# Nanobody design against a bacterial nucleotidyltransferase domain-containing protein

A phenylalanine, the first of two side by side on a helix, marks this site on a bacterial nucleotidyltransferase domain-containing protein. Nearby runs a strand bearing a glutamate, a histidine and another phenylalanine.

Target sequence: MDKRTILNIAQKYINIVSEKYIIEKAFLFGSFAKRKEKKHSDIDIAIVLMNISDFFKVQLDLMKLRRRVDLRIEPHLFSIEDFNETNPLASKIMKTGVELKIKSTTAQQSA

Starting nanobody: QVQLVESGGGLVQPGRSLRLSCAASGYPVDNFTNAWYRQAPGKQRELVASILRSGFTYYADSVKGRFTISRDNGKNTVYLQMNSLKPEDTAVYYCNVLGGPYWGQGTQVTVSS

Computed backbone of the complex, before any changes:
């Protein structure tokens, strides 16, 4: 699967998620550009939300939403408080990931 | 209620091995990416190893070839096998869901002669 296809899949997923949640930032990261010969490569997507009242419930809902797009999507939920330079994973994602476009919407679900 | 309890740390001589355990409750470990982090005194917490839901693993360069992350879904437990330990591995080790906000007390690993 080429990089353009992966990016389109990730962007479609983020568009769907943004219908339900207020997303601050989202990134495609990880192994999306490597191991082109492997069919089971994950599409890793970081999703940063402003407020998260129940981390595991929201994470599981993000897992359910991938069914509308592609089951290879691996959503990784972060709070905005944890997504900064002091978190080594977040720092790596901000430096090396592909930032996804967030569509504005007036209908948002509080987490 | 989410709980993460790390155990298995201790004081060991260089070149020895330890096996860390992370007993998780409140969520099934096989539904998430699990990770081990460590924090040495005066340093920032760093990601050491992770295991994806698919079973793929990732390791920091400093531990690659020496450490192995694994899980037992039946026991809802994540492990870190640490071989060929070095003094620079001295740290408090924490398990977590990748990107997750819940931190336990951690388990101290001290490697000194």
């Amino acid at each position: 699967m080429d990089k353009r296809t992966i990016l389109n899949i990730a962007q479609k997923y983020i568009n769907i998620v943004s219908e339900k949640y207020i997303i601050e930032k989202a990134f495609l990261f990880g192994s999306f550009a490597k191991r082109k010969e492997k069919k089971h490569s994950d599409i890793d997507i970081a999703i940063v939300l402003m407020n998260i009242s129940d981390f595991f419930k929201v994470q599981l809902d993000l897992m359910k939403l991938r069914r509308r797009v592609d089951l290879r999507i691996e959503p990784h939920l972060f709070s905005i408080e944890d997504f900064n330079e002091t978190n080594p994973l977040a720092s790596k994602i901000m430096k090396t990931g592909v930032e996804l476009k967030i569509k504005s919407t007036t209908a948002q679900q509080s987490a | 209620q989410v709980q993460l309890v790390e155990s298995g740390g201790g004081l060991v001589q260089p070149g020895r091995s330890l096996r860390l355990s992370c007993a998780a409750s409140g969520y099934p470990v096989d539904n998430f990416t699990n990770a081990w982090y460590r924090q040495a005194p005066g340093k920032q917490r760093e990601l050491v190893a992770s295991i994806l839901r698919s079973g793929f693993t990732y390791y920091a360069d400093s531990v690659k070839g020496r450490f192995t992350i694994s899980r037992d879904n039946g026991k809802n437990t994540v492990y870190l096998q640490m071989n060929s330990l070095k003094p620079e591995d001295t740290a408090v080790y924490y398990c977590n869901v990748l990107g997750g906000p819940y931190w336990g007390q951690g388990t101290q690993v001290t490697v000194s002669s």

All structures and changes in binding described here are computed, with none measured in a laboratory. Numbering is sequential along each chain, not by an antibody scheme, and substitutions are always in the binder.

At the start, binder Val97 and Pro101 rest on that phenylalanine, target Phe55. Binder Val2, Tyr27, Phe32, Val97 and Tyr102 surround target Phe56, while binder Arg53 forms a salt bridge with target Glu74. Each candidate is built from and compared with the reference, the best design so far.

## The CDR loops along the target's strand

Candidate 1 combines Y27W in CDR1, L52K in CDR2 and G99R in CDR3, and is a poorer predicted binder. In the reference, binder Tyr27 lies against target Phe56, Leu52 has no steady partner, and Gly99 grazes target Phe55, Leu77 and Asp82. Arginine may be too large for the glycine's place, but the candidate cannot be placed reliably, so the cause stays open.

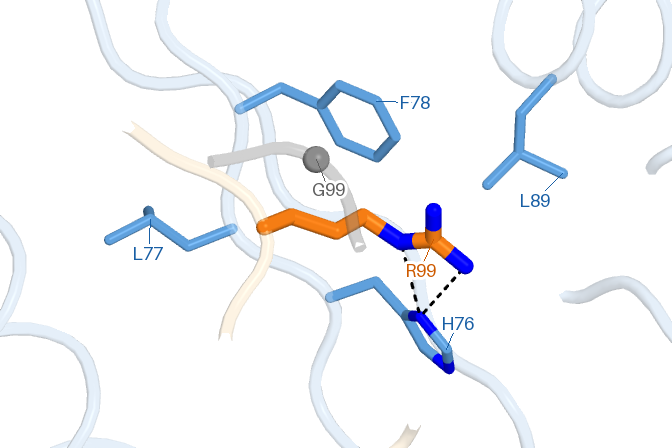
G99R beside target His76, Leu77, Phe78 and Leu89, with the old side chain gray, the new one orange and target residues blue. The close-ups each come from a single predicted structure, whose polar contacts are dashed; the description keeps to bonds found in a majority of the models.

With T33D in CDR1 and G99S in candidate 2, the modelled interaction gets much stronger. Binder Thr33 only brushes target His76, whereas Asp33 hydrogen-bonds to it. Binder Ser99 fits against target Phe55, Phe78 and Asp82 and hydrogen-bonds to target Ser79, including its backbone. Short polar side chains seem to suit this strand, although the credit cannot be divided between them. This becomes the reference.

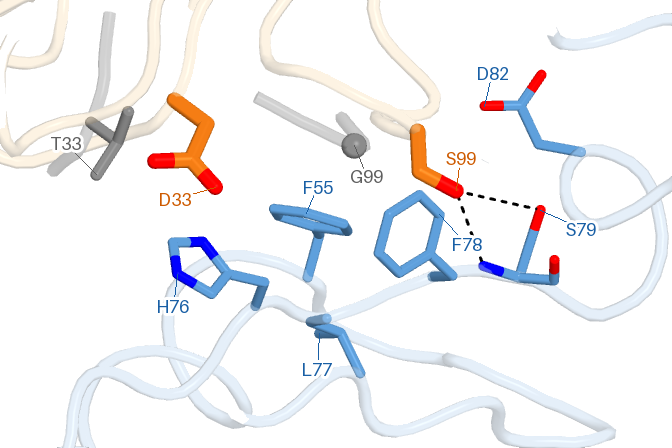
G99S and T33D with target Phe55, His76, Phe78, Ser79 and Asp82.

Candidate 3, carrying F56L in CDR2 and S99K, is a much poorer predicted binder, and no dependable complex emerges. The binder's Phe56 hardly reaches target Ser31 in the reference, so suspicion falls more on the lysine, which is probably too long to reproduce the serine's hydrogen bonds with target Ser79.

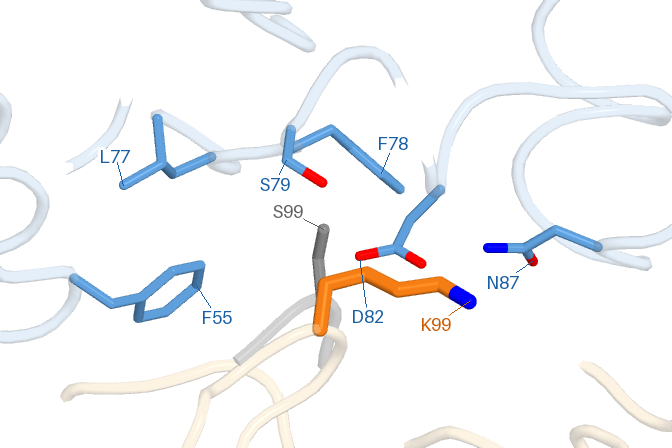
S99K among target Phe55, Phe78, Ser79 and Asp82.

The modelled interaction gets much weaker in candidate 4, with R53L and F56W in CDR2 and L98R in CDR3. Binder Leu53 lies along target Glu74, Pro75 and His76 but cannot keep the salt bridge, and Trp56 finds no steady partner. Binder Arg98 retains the leucine's contact with target Phe78 and reaches target Leu89 and the Leu77 backbone. The nanobody shifts, and its Tyr58 leaves target Leu89 and Lys92. No single substitution can be blamed.

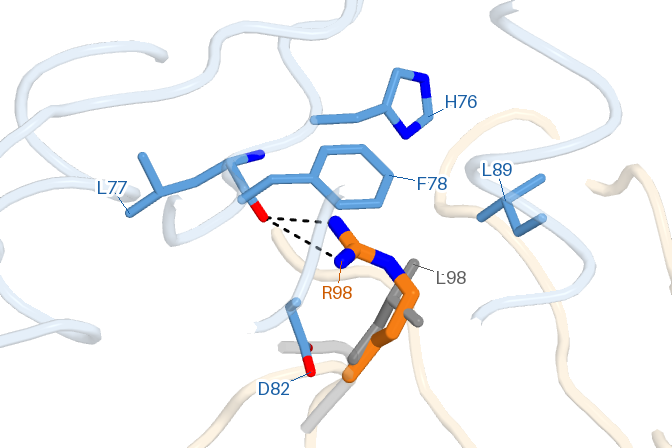
L98R near target Leu77, Phe78 and Leu89.

## The aromatic patch and its neighbours

Candidate 5 brings F32Y in CDR1, F56A in CDR2 and G100D in CDR3, and is a better predicted binder. Binder Tyr32 keeps the contacts with target Phe56 and Gln59 and adds target Phe55, a ring that binder Asp100 now meets more fully than glycine does. Binder Ala56 makes no steady contact. Elsewhere, binder Arg53 gains a hydrogen bond to the backbone of target Pro75, and the Ser99 backbone gains one to target Asp82. Closer packing around target Phe55 may contribute, though binder Pro101 loses touch with it. All three substitutions carry forward.

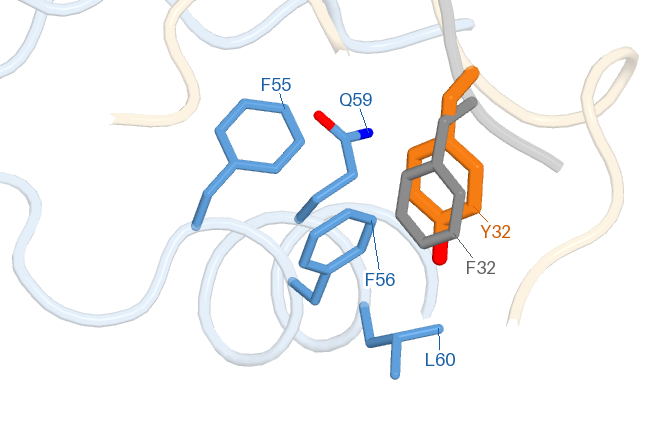
F32Y against target Phe55, Phe56, Gln59 and Leu60.

L98R returns alone in candidate 6, and the modelled interaction gets much weaker. Like leucine, the arginine touches target Phe78, and it adds target Leu89 and a hydrogen bond to the target's Leu77 backbone. However, binder Tyr32 loses target Phe55, and binder Arg53 loses its bond to target Pro75. A charge among these hydrophobic side chains probably costs more than the new bond repays.

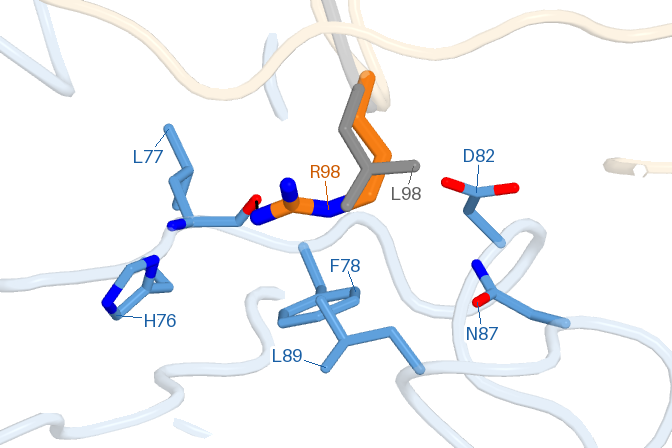
L98R with target His76, Leu77, Phe78, Asp82, Asn87 and Leu89.

Pairing D33W with L52K makes candidate 7 a far poorer predicted binder. Binder Trp33 leans on target His76 and Leu89 but lacks the aspartate's hydrogen bond. Binder Lys52 trades the leucine's packing against target Phe29 and Leu89 for salt bridges with target Asp42 and Asp44. The nanobody moves, and its framework loses contacts with target Asp82 and Pro88. The new salt bridges apparently cannot offset the disturbance.

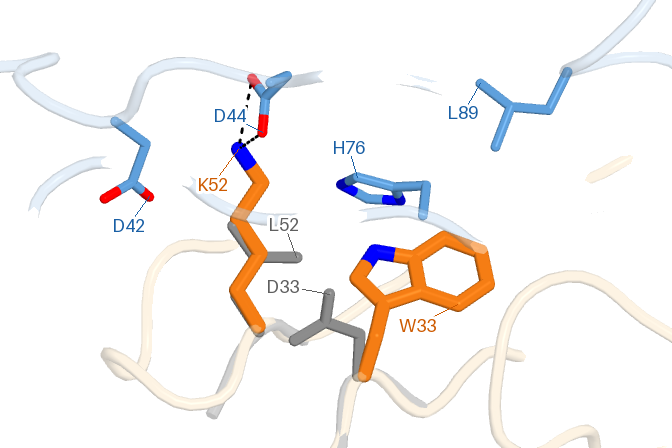
L52K and D33W with target Asp42, Asp44, His76 and Leu89, the old binder laid onto the new pose.

Candidate 8 has only L98I, and the modelled interaction gets stronger. Both isomers rest against target Phe78. Binder Ser99 gains packing against target Phe55, while Asp33 loses packing against target His76 but keeps its hydrogen bond. These small changes do not clearly explain the gain; branching nearer the backbone may help shape CDR3. Ile98 joins the reference.

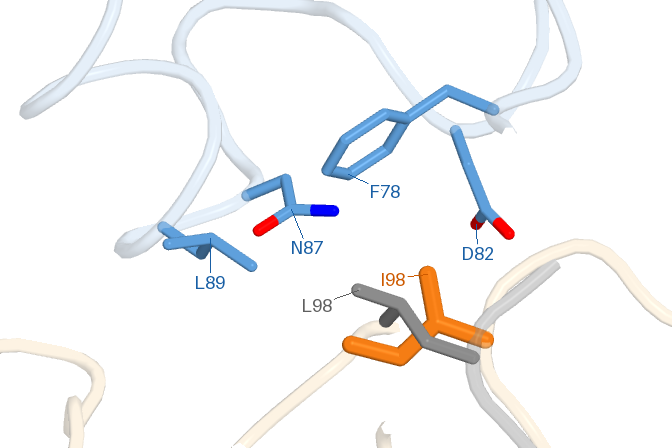
L98I beside target Phe78, Asp82, Asn87 and Leu89.

## The target's histidine and the flanks of CDR3

D33P alone leaves candidate 9 a much poorer predicted binder, with no trustworthy placement on the target. Proline cannot replace the hydrogen bond from binder Asp33 to target His76, and its ring may also distort CDR1.

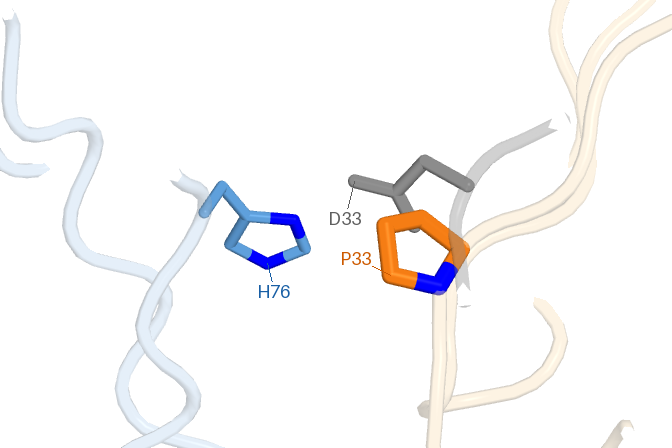
D33P next to target His76.

In candidate 10, V97Y and P101T, both in CDR3, make the modelled interaction much weaker. Binder Tyr97 touches target Phe55 and Phe56 just as valine does. Binder Thr101 gives up the proline's contact with target Ser53, and Tyr102 loses its hydrogen bond to that serine's backbone. Either the added bulk or the loss of proline's rigidity could unsettle this end of the loop.

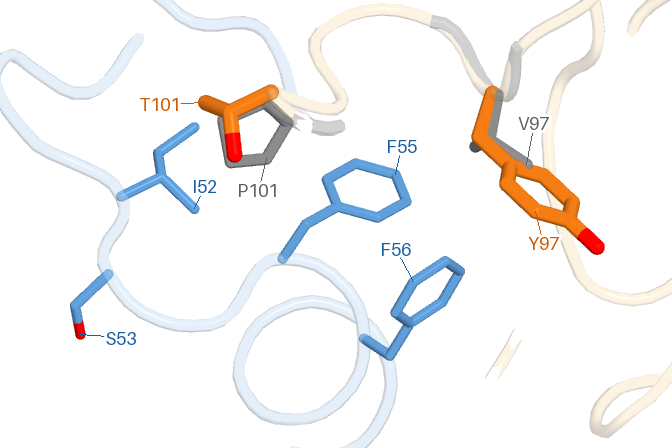
V97Y and P101T with target Ile52, Ser53, Phe55 and Phe56.

Candidate 11 takes D33N, V97L and Y102V and is a far poorer predicted binder. Its position on the target is uncertain, so only the old contacts offer clues. The substitutions remove the charge facing target His76, enlarge the side chain against target Phe55 and Phe56, and replace the CDR3 tyrosine bonded to target Ser53. Any of these could matter.

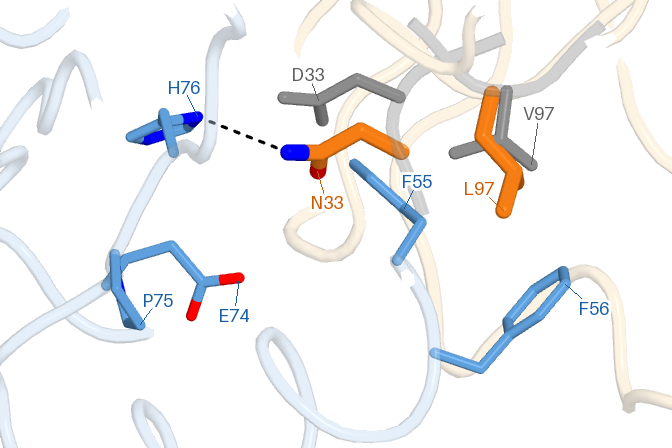
V97L and D33N with target Phe55, Phe56, Glu74, Pro75 and His76.

## CDR2 and the helix at target Leu89

With S50R and L52K in CDR2 and D100Q in CDR3, candidate 12 has a much weaker modelled interaction and no well-defined binding arrangement. In the reference, binder Ser50 skims target Leu89, Leu52 sits against it, and Asp100 meets target Phe55. Two long, positive side chains seem ill suited to a leucine surface, though the glutamine may also play a part.

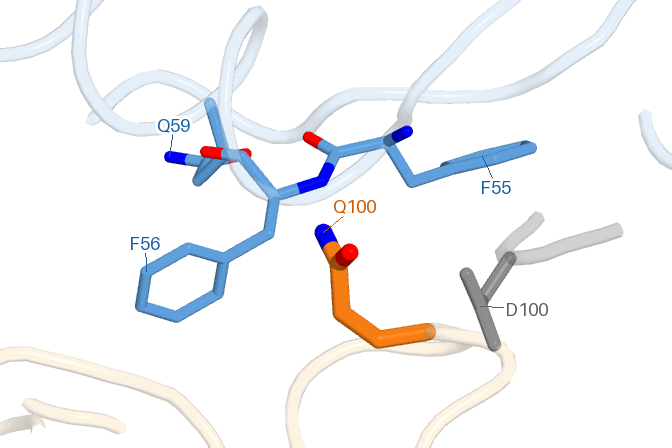
D100Q near target Phe55, Phe56 and Gln59.

Candidate 13 makes the single CDR2 substitution Y58V, and the modelled interaction is essentially unchanged. Valine covers target Pro88, Leu89 and Lys92 as tyrosine does, suggesting that the ring and hydroxyl are dispensable. Binder Ala56 picks up target Phe32 and Ala33, while Arg53 loses its bond to target Pro75. The reference keeps Tyr58.

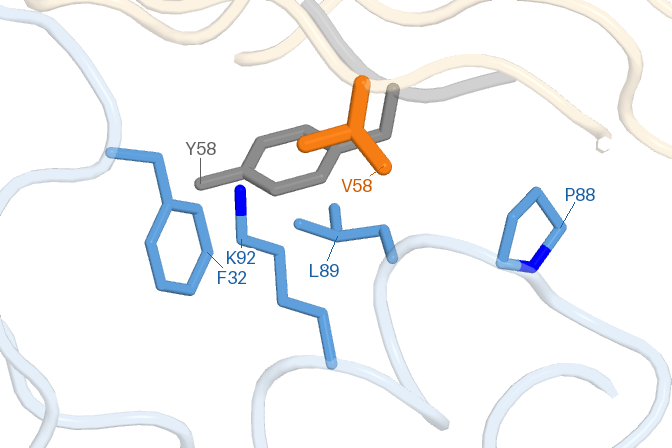
Y58V with target Phe32, Pro88, Leu89 and Lys92.

D33S and Y58T together make candidate 14 a much poorer predicted binder, one that cannot be positioned with confidence. Serine may be too short to bond to target His76 as aspartate does. Threonine resembles valine in shape but would bring a hydroxyl close to target Pro88 and Leu89. The two effects cannot be separated.

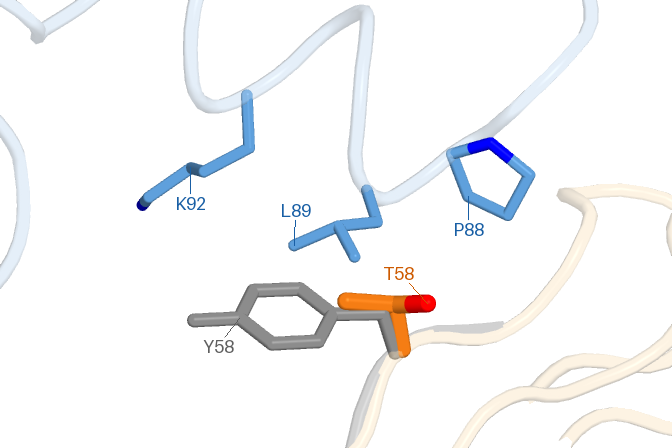
Y58T with target Pro88, Leu89 and Lys92, the variant laid onto the earlier design's pose.

## The phenylalanine pair and the rim at target Glu74

The modelled interaction gets far weaker with D33T, V97F and I98Y in candidate 15, and the geometry of the complex is unresolved. Binder position 33 reverts to threonine, which makes only glancing contact with target His76 in the starting design. Large rings also replace compact side chains facing target Phe55, Phe56 and Phe78, where they may not fit.

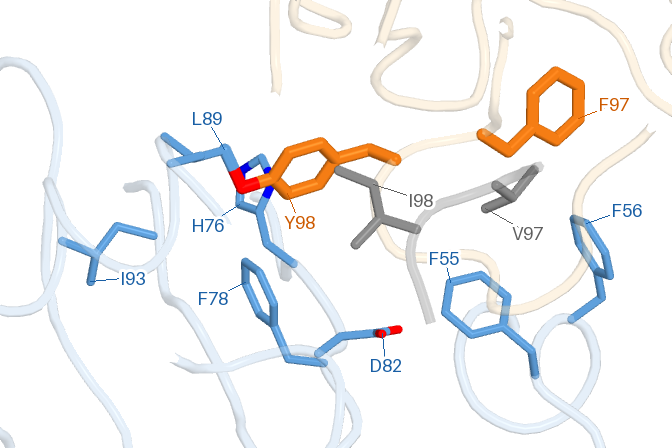
I98Y and V97F among target Phe55, Phe56, His76, Phe78 and Leu89.

Candidate 16, with just Y32W, is a much poorer predicted binder. Tryptophan keeps the tyrosine's contacts with target Phe55, Phe56 and Gln59 and extends to target Leu60. Binder Asp100 gains target Phe56, but Tyr102 loses its hydrogen bond to target Ser53. The larger ring may nudge CDR3 out of place, though the contacts hardly account for so large a drop.

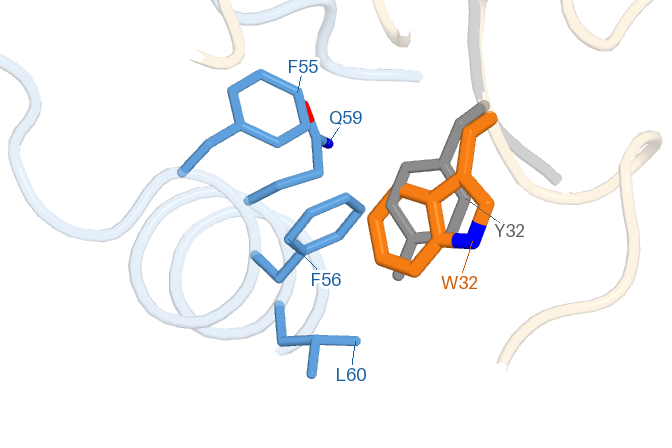
Y32W against target Phe55, Phe56, Gln59 and Leu60.

Candidate 17 combines R53N, Y58L and P101Y, and the modelled interaction gets much weaker, with no reliable structure to inspect. Neutral asparagine cannot keep the salt bridge from binder Arg53 to target Glu74 and may not reach the target's Pro75 backbone. The other substitutions alter side chains facing the target's Leu89 helix and Ser53, so the cause may be shared.

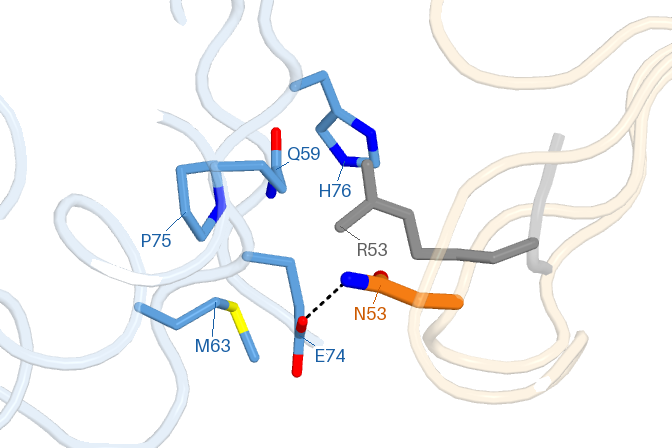
R53N with target Gln59, Met63, Glu74, Pro75 and His76.

## The whole interface

The best design overall is candidate 8, which carries F32Y, T33D, F56A, L98I, G99S and G100D. It is a far better predicted binder than the starting nanobody, and its interface is modelled with confidence.

Final sequence: QVQLVESGGGLVQPGRSLRLSCAASGYPVDNYDNAWYRQAPGKQRELVASILRSGATYYADSVKGRFTISRDNGKNTVYLQMNSLKPEDTAVYYCNVISDPYWGQGTQVTVSS

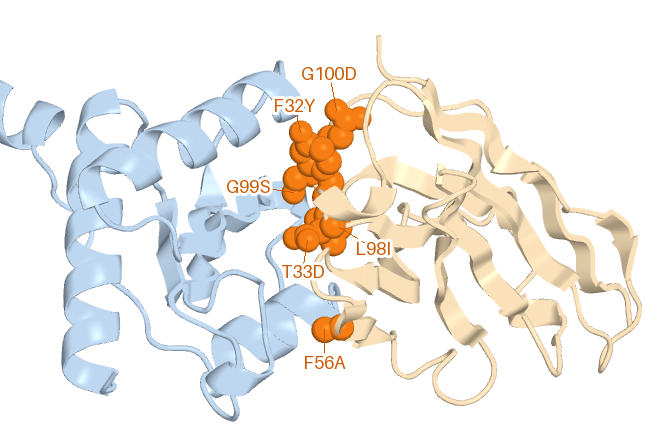
The final complex, with the target pale blue, the binder pale orange and side chains that differ from the start as orange spheres.

The predictions favor a binder that covers target Phe55, Phe56 and Phe78 without crowding them: tyrosine at binder position 32, valine at 97 and isoleucine at 98, with Asp100 alongside. Along the strand they favor polar partners, namely binder Asp33 for target His76, a small Ser99 for target Ser79 and Asp82, and Arg53 for target Glu74 and Pro75. Binder Pro101 and Tyr102 appear worth keeping against target Ser53, while position 58 accepts valine about as well as tyrosine.

The clearest things to avoid in the binder, each tested alone, are tryptophan at 32, proline at 33 and arginine at 98. Larger residues at 97, lysine at 52, long positive side chains at 99 and other replacements for Asp33 or Arg53 also fare poorly, but only in combinations, so those warnings are less certain. At this site the predictions favor close fit and matched hydrogen bonds over added bulk.